The target was methylated-DNA--protein-cysteine methyltransferase from Planococcaceae: MIKALESPIGKLYLQIDDGKLTAIYFDEPLMHLGTVAIQQDESVYENVKKQLNEYFQGERIQFDLPLSARGTLFQQSVWRQLPGISYGETISYQELANRIGNTKACRAVGQANRKNPLPIVVPCHRVIGKDKSLKGYAGSLTPIKQYLLELEQKHINSKPF

The starting design was a 63-residue minibinder: SPLFRYALRKFPKLDDALQFLFNEQHQVPDKQSARWKEIDKAIDFVNALFDANGEDEDYDSDQ

Computed backbone of the complex, before any changes:
């Protein structure tokens, strides 16, 4: 099942399979014939919609959703570390490599981070190059990544925590 | 090493060769085994090629 959701960064295309969120696309995916949606998929969609709306409004800092991301065991080990990066914070690709227990993996974790099928909810946007954390943001990040980082910074600074 | 040359022949892009090698190493539980160390040496050679070519990937620009 694929459903669109309006957001501040444009339409999001949510793929839900067997009661789990399996992908988020920023562009309309190539044509697949729609299957009859099952009731479990519809309730998962409504929950994903609710939590994404709360996130974009600055009201949610963590997601609680049934996720299923396909990838190699190495890719999954990288993506599993991403939720541990706090809302409004960033880490380097080298630090991500260190967190998976493989200091030689900086380039490989960068590639795995790019291939994250569940952006936003699995926060690959919180991993950036070292130089970009010390220099200007414009022109170095995609517009979506920059928007998400700025959103989180804005709301963490306005929170009582 | 023979594994290093195999990886580069099978995966012409250095990024893909590196992904292959790390995924193979991830499936070897014993870090003291000859297989784990063989893969680790191949990883060193691929990373050295990245360093020699001056290739810095901008992983932020494709997200």
């Amino acid at each position: 099942m694929i459903k669109a959701l309006e957001s501040p960064i444009g339409k999001l295309y949510l793929q839900i399979d067997d009661g789990k969120l399996t992908a988020i696309y920023f562009d309309e995916p190539l044509m697949h014939l729609g299957t009859v949606a099952i009731q479990q998929d519809e309730s998962v969609y409504e929950n994903v919609k609710k939590q994404l709306n709360e996130y974009f409004q600055g009201e949610r800092i963590q997601f609680d959703l049934p996720l299923s991301a396909r990838g190699t065991l190495f890719q999954q080990s990288v993506w599993r570390q991403l939720p541990g990066i706090s809302y409004g914070e960033t880490i380097s690709y080298q630090e991500l490599a260190n967190r998976i227990g493989n200091t030689k993996a900086c380039r490989a974790v960068g590639q795995a981070n790019r291939k994250n099928p569940l952006p936003i909810v699995v926060p690959c946007h919180r991993v950036i190059g070292k130089d970009k954390s010390l220099k200007g943001y414009a022109g170095s990040l995609t517009p979506i990544k920059q928007y998400l980082l700025e959103l989180e910074q804005k709301h963490i600074n306005s929170k009582p925590f | 090493s023979p594994l290093f040359r195999y990886a580069l022949r099978k995966f012409p892009k250095l990024d893909d060769a590196l992904q292959f090698l790390f995924n193979e190493q991830h499936q070897v539980p014993d870090k003291q085994s000859a297989r784990w160390k063989e893969i680790d040496k191949a990883i060193d050679f691929v990373n050295a090629l990245f360093d020699a070519n001056g290739e810095d990937e901008d992983y932020d620009s494709d997200q």

At the site, binder helix 2 lay across a hydrophobic patch formed by target Leu73, Phe74, Ala105 and Ala108. Helix 3 faced target Lys104 and Arg107, while the binder's acidic C-terminal loop reached target Tyr93 and Arg114. All structures and binding effects here were computed and would need confirming by experiment. Each step mutated the best binder so far, the incumbent, and was compared with it.

## Step 1: positions 51 and 57

With p.Asp51Arg and p.Glu57Pro introduced, predicted affinity rose sharply. In helix 3, Arg51 gave up the aspartate's salt bridge to target Arg107 and found no steady partner. In the loop, Glu57 had only grazed target Gln111, whereas Pro57 formed a backbone-to-backbone hydrogen bond with Arg107.

The pose shifted, binder Asp15 gained a salt bridge to Arg107, and binder Lys31 and Asp62 gained hydrogen bonds. A stiffer loop or rearranged charge pairing may have helped, but neither mutation was tested alone. Both were carried forward.

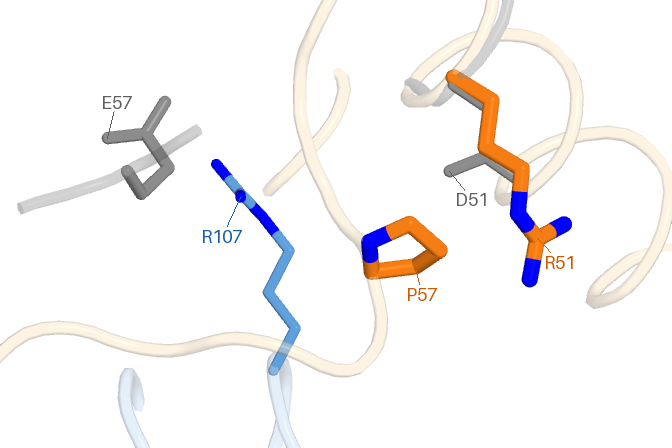
Mutations p.Asp51Arg and p.Glu57Pro near target Arg107, with the old binder laid onto the new pose, old side chains gray, new ones orange and target residues blue. Only one of the repeated predictions is pictured each time, with dashes for its possible hydrogen bonds; the text counts only contacts that most of the models share.

## Step 2: position 15

Basically, p.Asp15Asn pushed predicted binding steeply downward. Asp15, in helix 2, had paired with target Arg107 and rested against Gln111; asparagine scarcely reached either. Since the two side chains are similar in size, the lost charge was the likely cause.

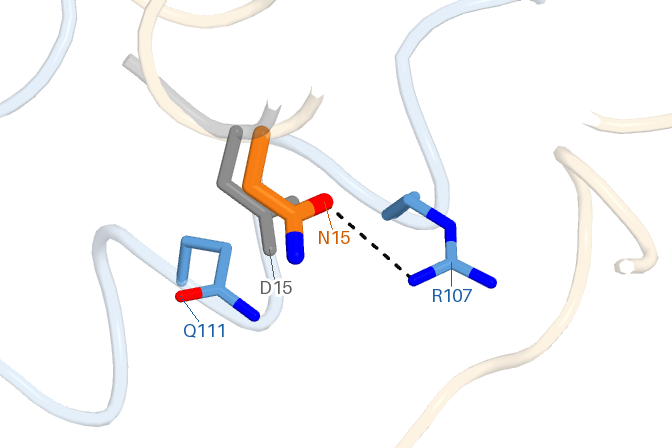
Mutation p.Asp15Asn beside target Arg107 and Gln111.

## Step 3: position 60

The binder bearing p.Asp60Gly was predicted to perform like the incumbent, which stayed. Loop residue Asp60 had lain against target Tyr93 and formed a salt bridge with Arg114, while glycine made only glancing contacts. A new backbone hydrogen bond from binder Asp62 to Tyr93 may have offset the loss.

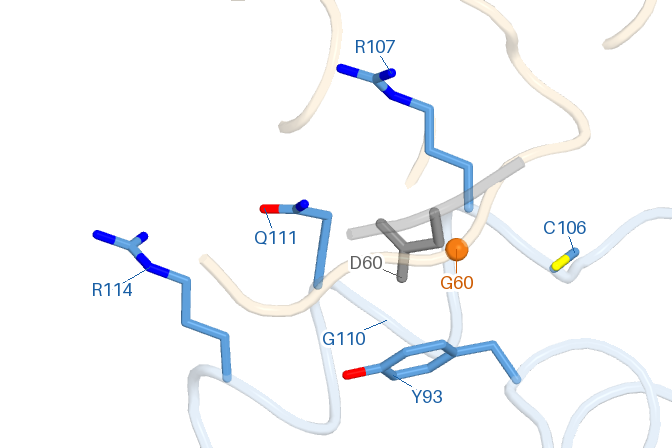
Mutation p.Asp60Gly among target Tyr93, Cys106, Arg107 and Arg114.

## Step 4: position 15

Within the binder, p.Asp15Phe greatly decreased predicted affinity. The variant could not be placed reliably, so its contacts were unknown. An aromatic ring was presumably a poor substitute for the carboxylate that had paired with target Arg107.

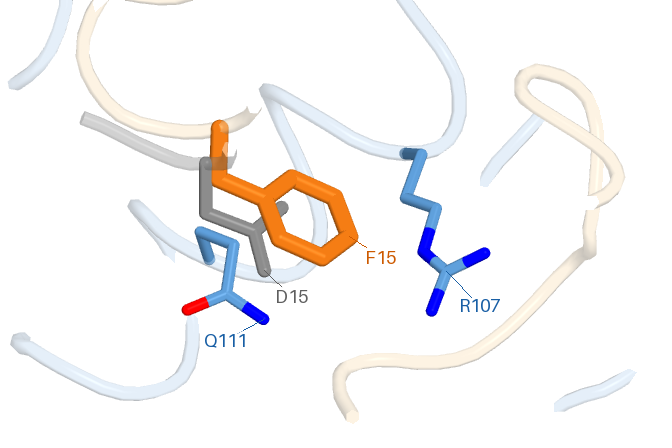
Mutation p.Asp15Phe with target Arg107 and Gln111.

## Step 5: positions 19 and 23

When p.Gln19Thr and p.Asn23Val were introduced, modelled binding weakened greatly, and no dependable pose emerged. Both helix 2 amides had touched target Phe74 and hydrogen-bonded to the target backbone, Gln19 at Ala108 and Asn23 at Leu73 and Phe74. Threonine's shorter reach or valine's lack of a polar group could explain the loss, though their effects were not separated.

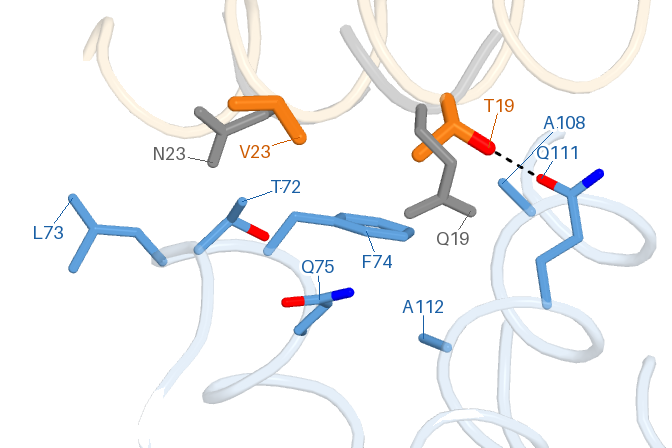
Mutations p.Gln19Thr and p.Asn23Val near target Leu73, Phe74 and Ala108.

## Step 6: position 15

After p.Asp15Gln, predicted binding deteriorated severely. Glutamine stayed against target Gln111 and added a hydrogen bond to it, but the salt bridge to target Arg107 disappeared. A neutral polar contact apparently could not replace the charge pair.

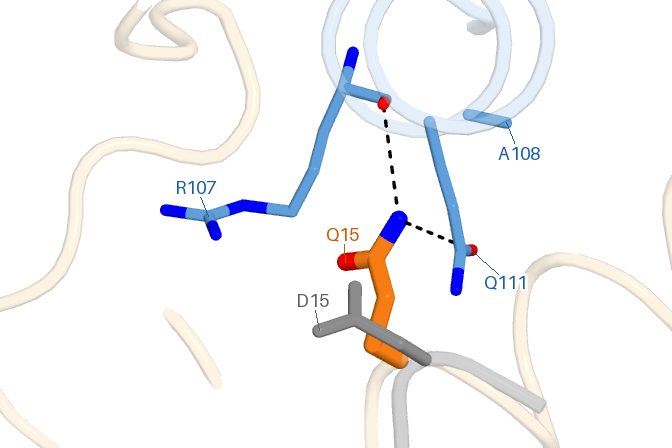
Mutation p.Asp15Gln beside target Arg107, Ala108 and Gln111.

## Step 7: positions 18 and 47

With p.Leu18Met and p.Asn47Lys introduced, computed affinity rose. In helix 2, Leu18 had rested on target Arg107 and Ala108, whereas methionine held no lasting contact. In helix 3, Asn47 had only brushed target Lys104, and the longer lysine hydrogen-bonded to its backbone.

The pose shifted, giving binder residues 58 to 60 new contacts with Arg107, while binder Asp62 lost its bonds to target Tyr93 and Lys145. The gain could not be assigned to either mutation, and both entered the incumbent.

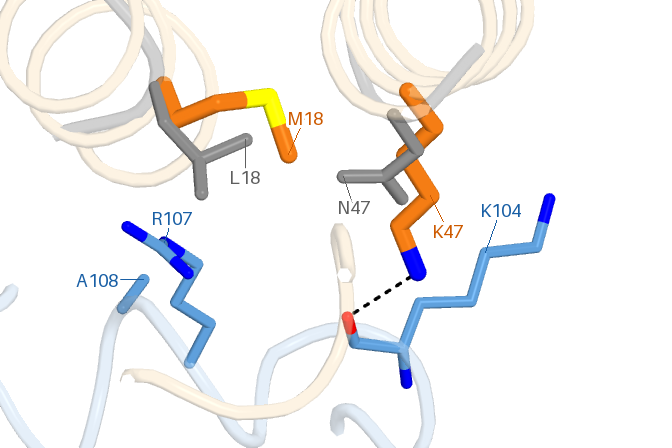
Mutations p.Leu18Met and p.Asn47Lys with target Lys104, Arg107 and Ala108.

## Step 8: position 60

In short, p.Asp60Ala pushed predicted binding upward, and it was kept. The loop aspartate had engaged target Arg107, Gln111 and Arg114; alanine settled against target Tyr93 and Cys106 instead. Binder Asp62 regained its hydrogen bond to Tyr93 and met target Ile128. A methyl group plausibly supplied packing that glycine could not, although glycine had been tried in an earlier incumbent.

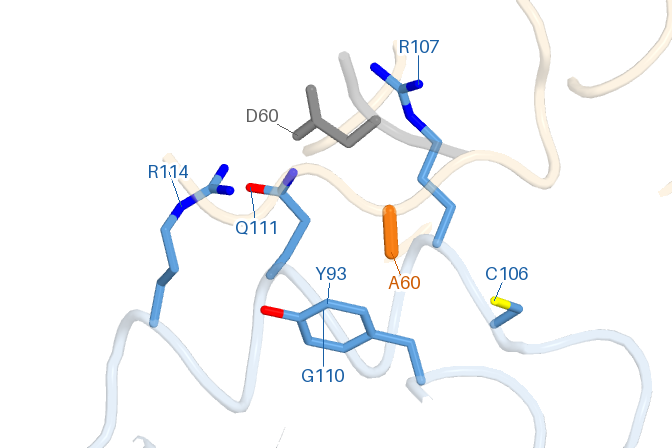
Mutation p.Asp60Ala among target Tyr93, Cys106, Arg107, Gln111 and Arg114.

## Step 9: position 63

The binder bearing p.Gln63Arg roughly matched the incumbent in the predictions and was not adopted. The terminal glutamine had skimmed target Arg114, Ser140 and Leu141. Arginine hydrogen-bonded to Arg114 through its backbone, suggesting little role for the new side chain.

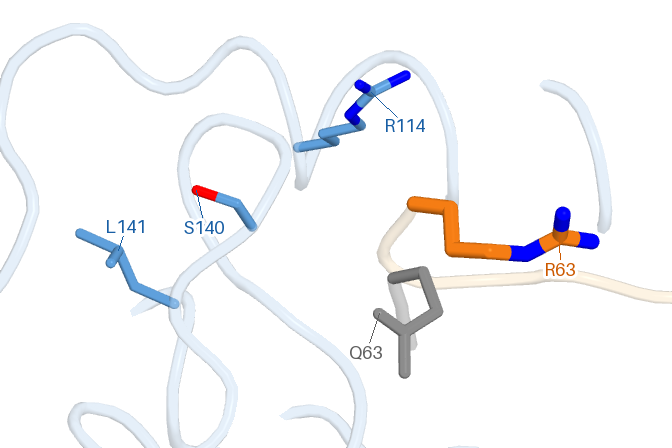
Mutation p.Gln63Arg near target Arg114, Ser140 and Leu141.

## Step 10: position 57

Within the binder, p.Pro57Gly sharply decreased modelled affinity. Proline by now made only slight contact with target Arg107, as did glycine, so contacts did not explain the drop. Proline's rigid ring may have held the loop in a useful shape.

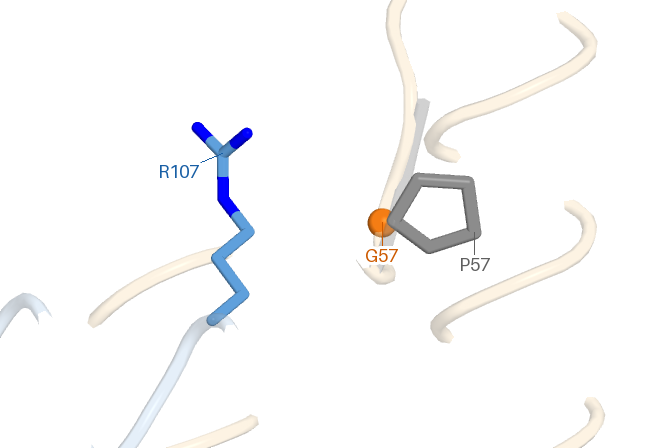
Mutation p.Pro57Gly beside target Arg107.

## Step 11: positions 22 and 40

When p.Phe22Ile and p.Asp40Thr were introduced, predicted binding became much weaker. In helix 2, isoleucine kept the ring's contacts with target Phe74, Ala105 and Ala108 but no longer reached Asn102 or Lys104. In helix 3, Thr40 lost the salt bridge to Lys104. Binder Asp44 lost its own bridge too, and binder Gln25 its hydrogen bond to Asn102. Either mutation could have loosened this network.

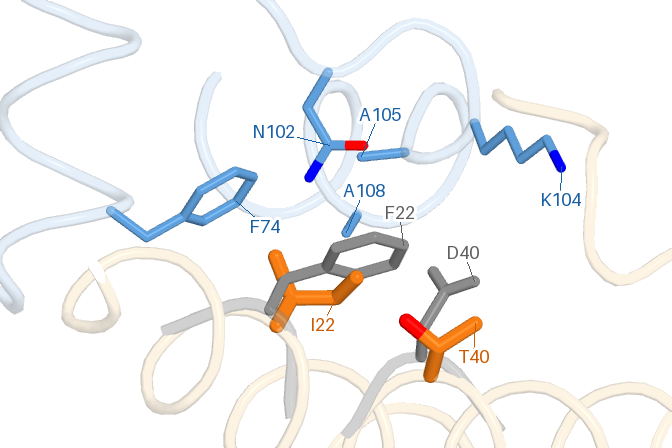
Mutations p.Phe22Ile and p.Asp40Thr with target Phe74, Asn102 and Lys104.

## Step 12: positions 59 and 60

After p.Tyr59Leu and p.Ala60Ser, computed binding deteriorated. Leucine preserved the loop's backbone hydrogen bond to target Arg107. Serine stayed against target Tyr93 and hydrogen-bonded to Arg114, but left Cys106. Losing that packing, or the ring at binder position 59, may have been responsible.

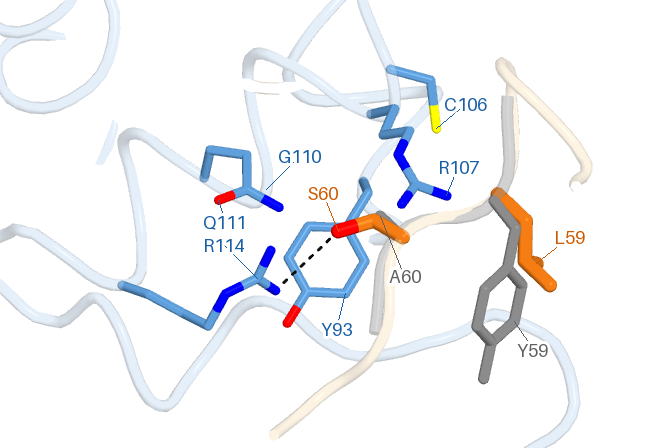
Mutations p.Tyr59Leu and p.Ala60Ser among target Tyr93, Cys106, Arg107 and Arg114.

## Step 13: positions 26 and 50

With p.His26Tyr and p.Phe50Leu introduced, predicted affinity held about steady, and neither was kept. In helix 2, tyrosine retained histidine's contacts with target Leu73 and Phe74, reached Ser77 and hydrogen-bonded to Arg80. In helix 3, leucine lay against target Arg107 as phenylalanine had. Binder Glu55 gained a salt bridge to Arg107, while binder Tyr59 lost its backbone bond there. Gains and losses may have cancelled.

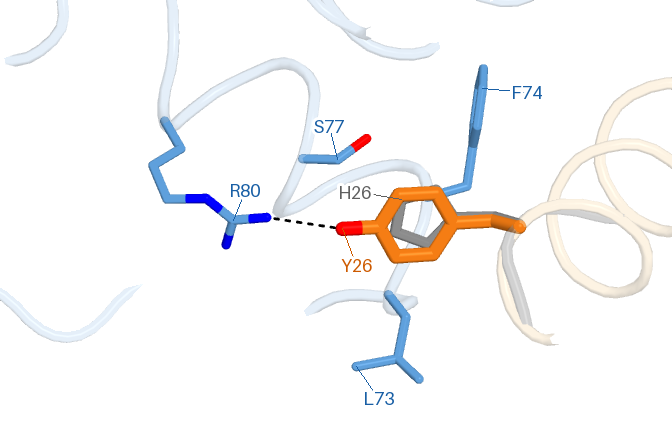
Mutation p.His26Tyr near target Leu73, Phe74, Ser77 and Arg80.

## Step 14: positions 15 and 26

Together, p.Asp15Trp and p.His26Asn pushed predicted binding far downward and left the pose uncertain. They removed the charge paired with target Arg107 and the ring lying on target Leu73 and Phe74. Earlier steps made position 15 a likely contributor, without clearing position 26.

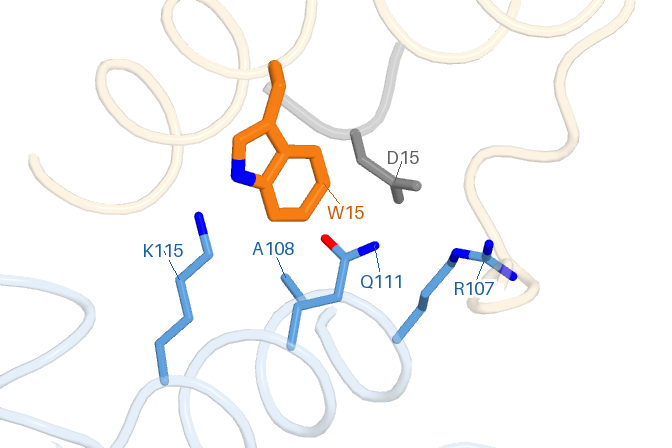
Mutation p.Asp15Trp with target Arg107, Ala108, Gln111 and Lys115.

## Step 15: position 56

The binder bearing p.Asp56Thr was predicted to underperform the incumbent by a wide margin. Asp56 had hydrogen-bonded to target Arg107 through its backbone, and the variant gave no reliable pose for comparison. Threonine's branching or lack of charge may have disturbed the loop.

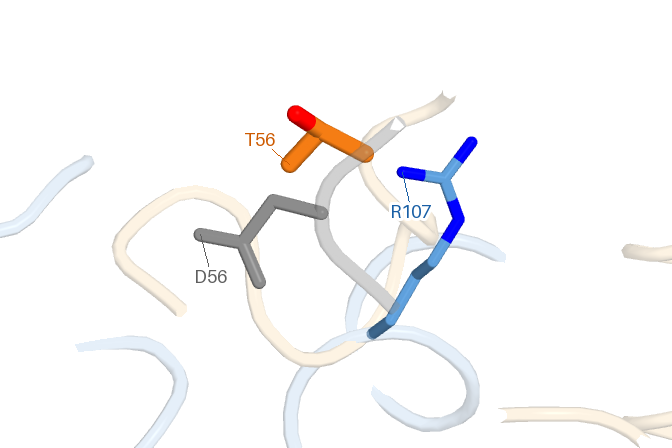
Mutation p.Asp56Thr near target Arg107, with the variant laid onto the earlier design's pose.

## Step 16: position 50

Within the binder, p.Phe50Asp greatly decreased expected affinity. Aspartate replaced the helix 3 ring's packing against target Arg107 with a salt bridge, and binder Tyr59 lost its backbone bond to that arginine. Since leucine had been tolerated alongside p.His26Tyr, nonpolar bulk probably mattered more here than a complementary charge.

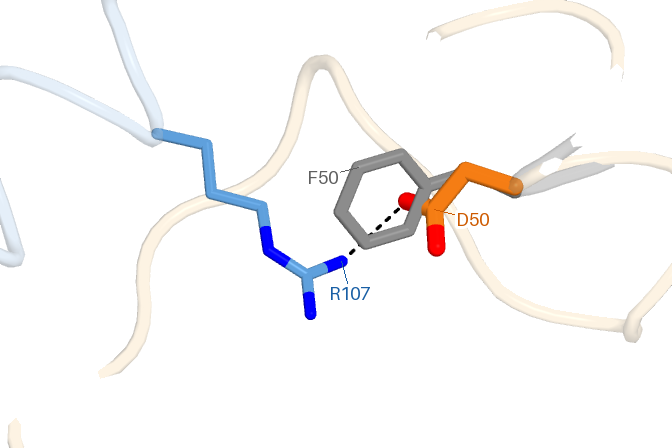
Mutation p.Phe50Asp beside target Arg107.

## The final design

The best design came from step 8 and carried p.Leu18Met, p.Asn47Lys, p.Asp51Arg, p.Glu57Pro and p.Asp60Ala. Its predicted binding was far better than the starting design's, and its interface was modelled with confidence.

Final sequence: SPLFRYALRKFPKLDDAMQFLFNEQHQVPDKQSARWKEIDKAIDFVKALFRANGEDPDYASDQ

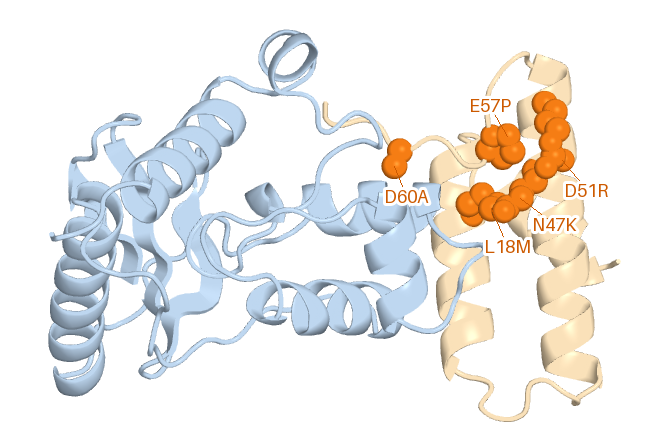
The final complex, with the target pale blue, the binder pale orange and side chains that differ from the start as orange spheres.

## What the target favored

The predictions favored a binder that surrounded target Arg107 with an aspartate at position 15, a hydrophobic side chain at 50, and backbone hydrogen bonds from a loop containing Asp56 and Pro57. Alanine at 60 suited target Tyr93 and Cys106. Paired mutations also supported keeping binder Gln19 and Asn23 against the target backbone, Phe22 on the hydrophobic patch and Asp40 beside target Lys104, without establishing their separate importance.

The predictions disfavored neutral residues at binder position 15, aspartate at 50, threonine at 56 and glycine at 57. They gave little reason to add a hydrogen bond or salt bridge at the expense of existing nonpolar packing.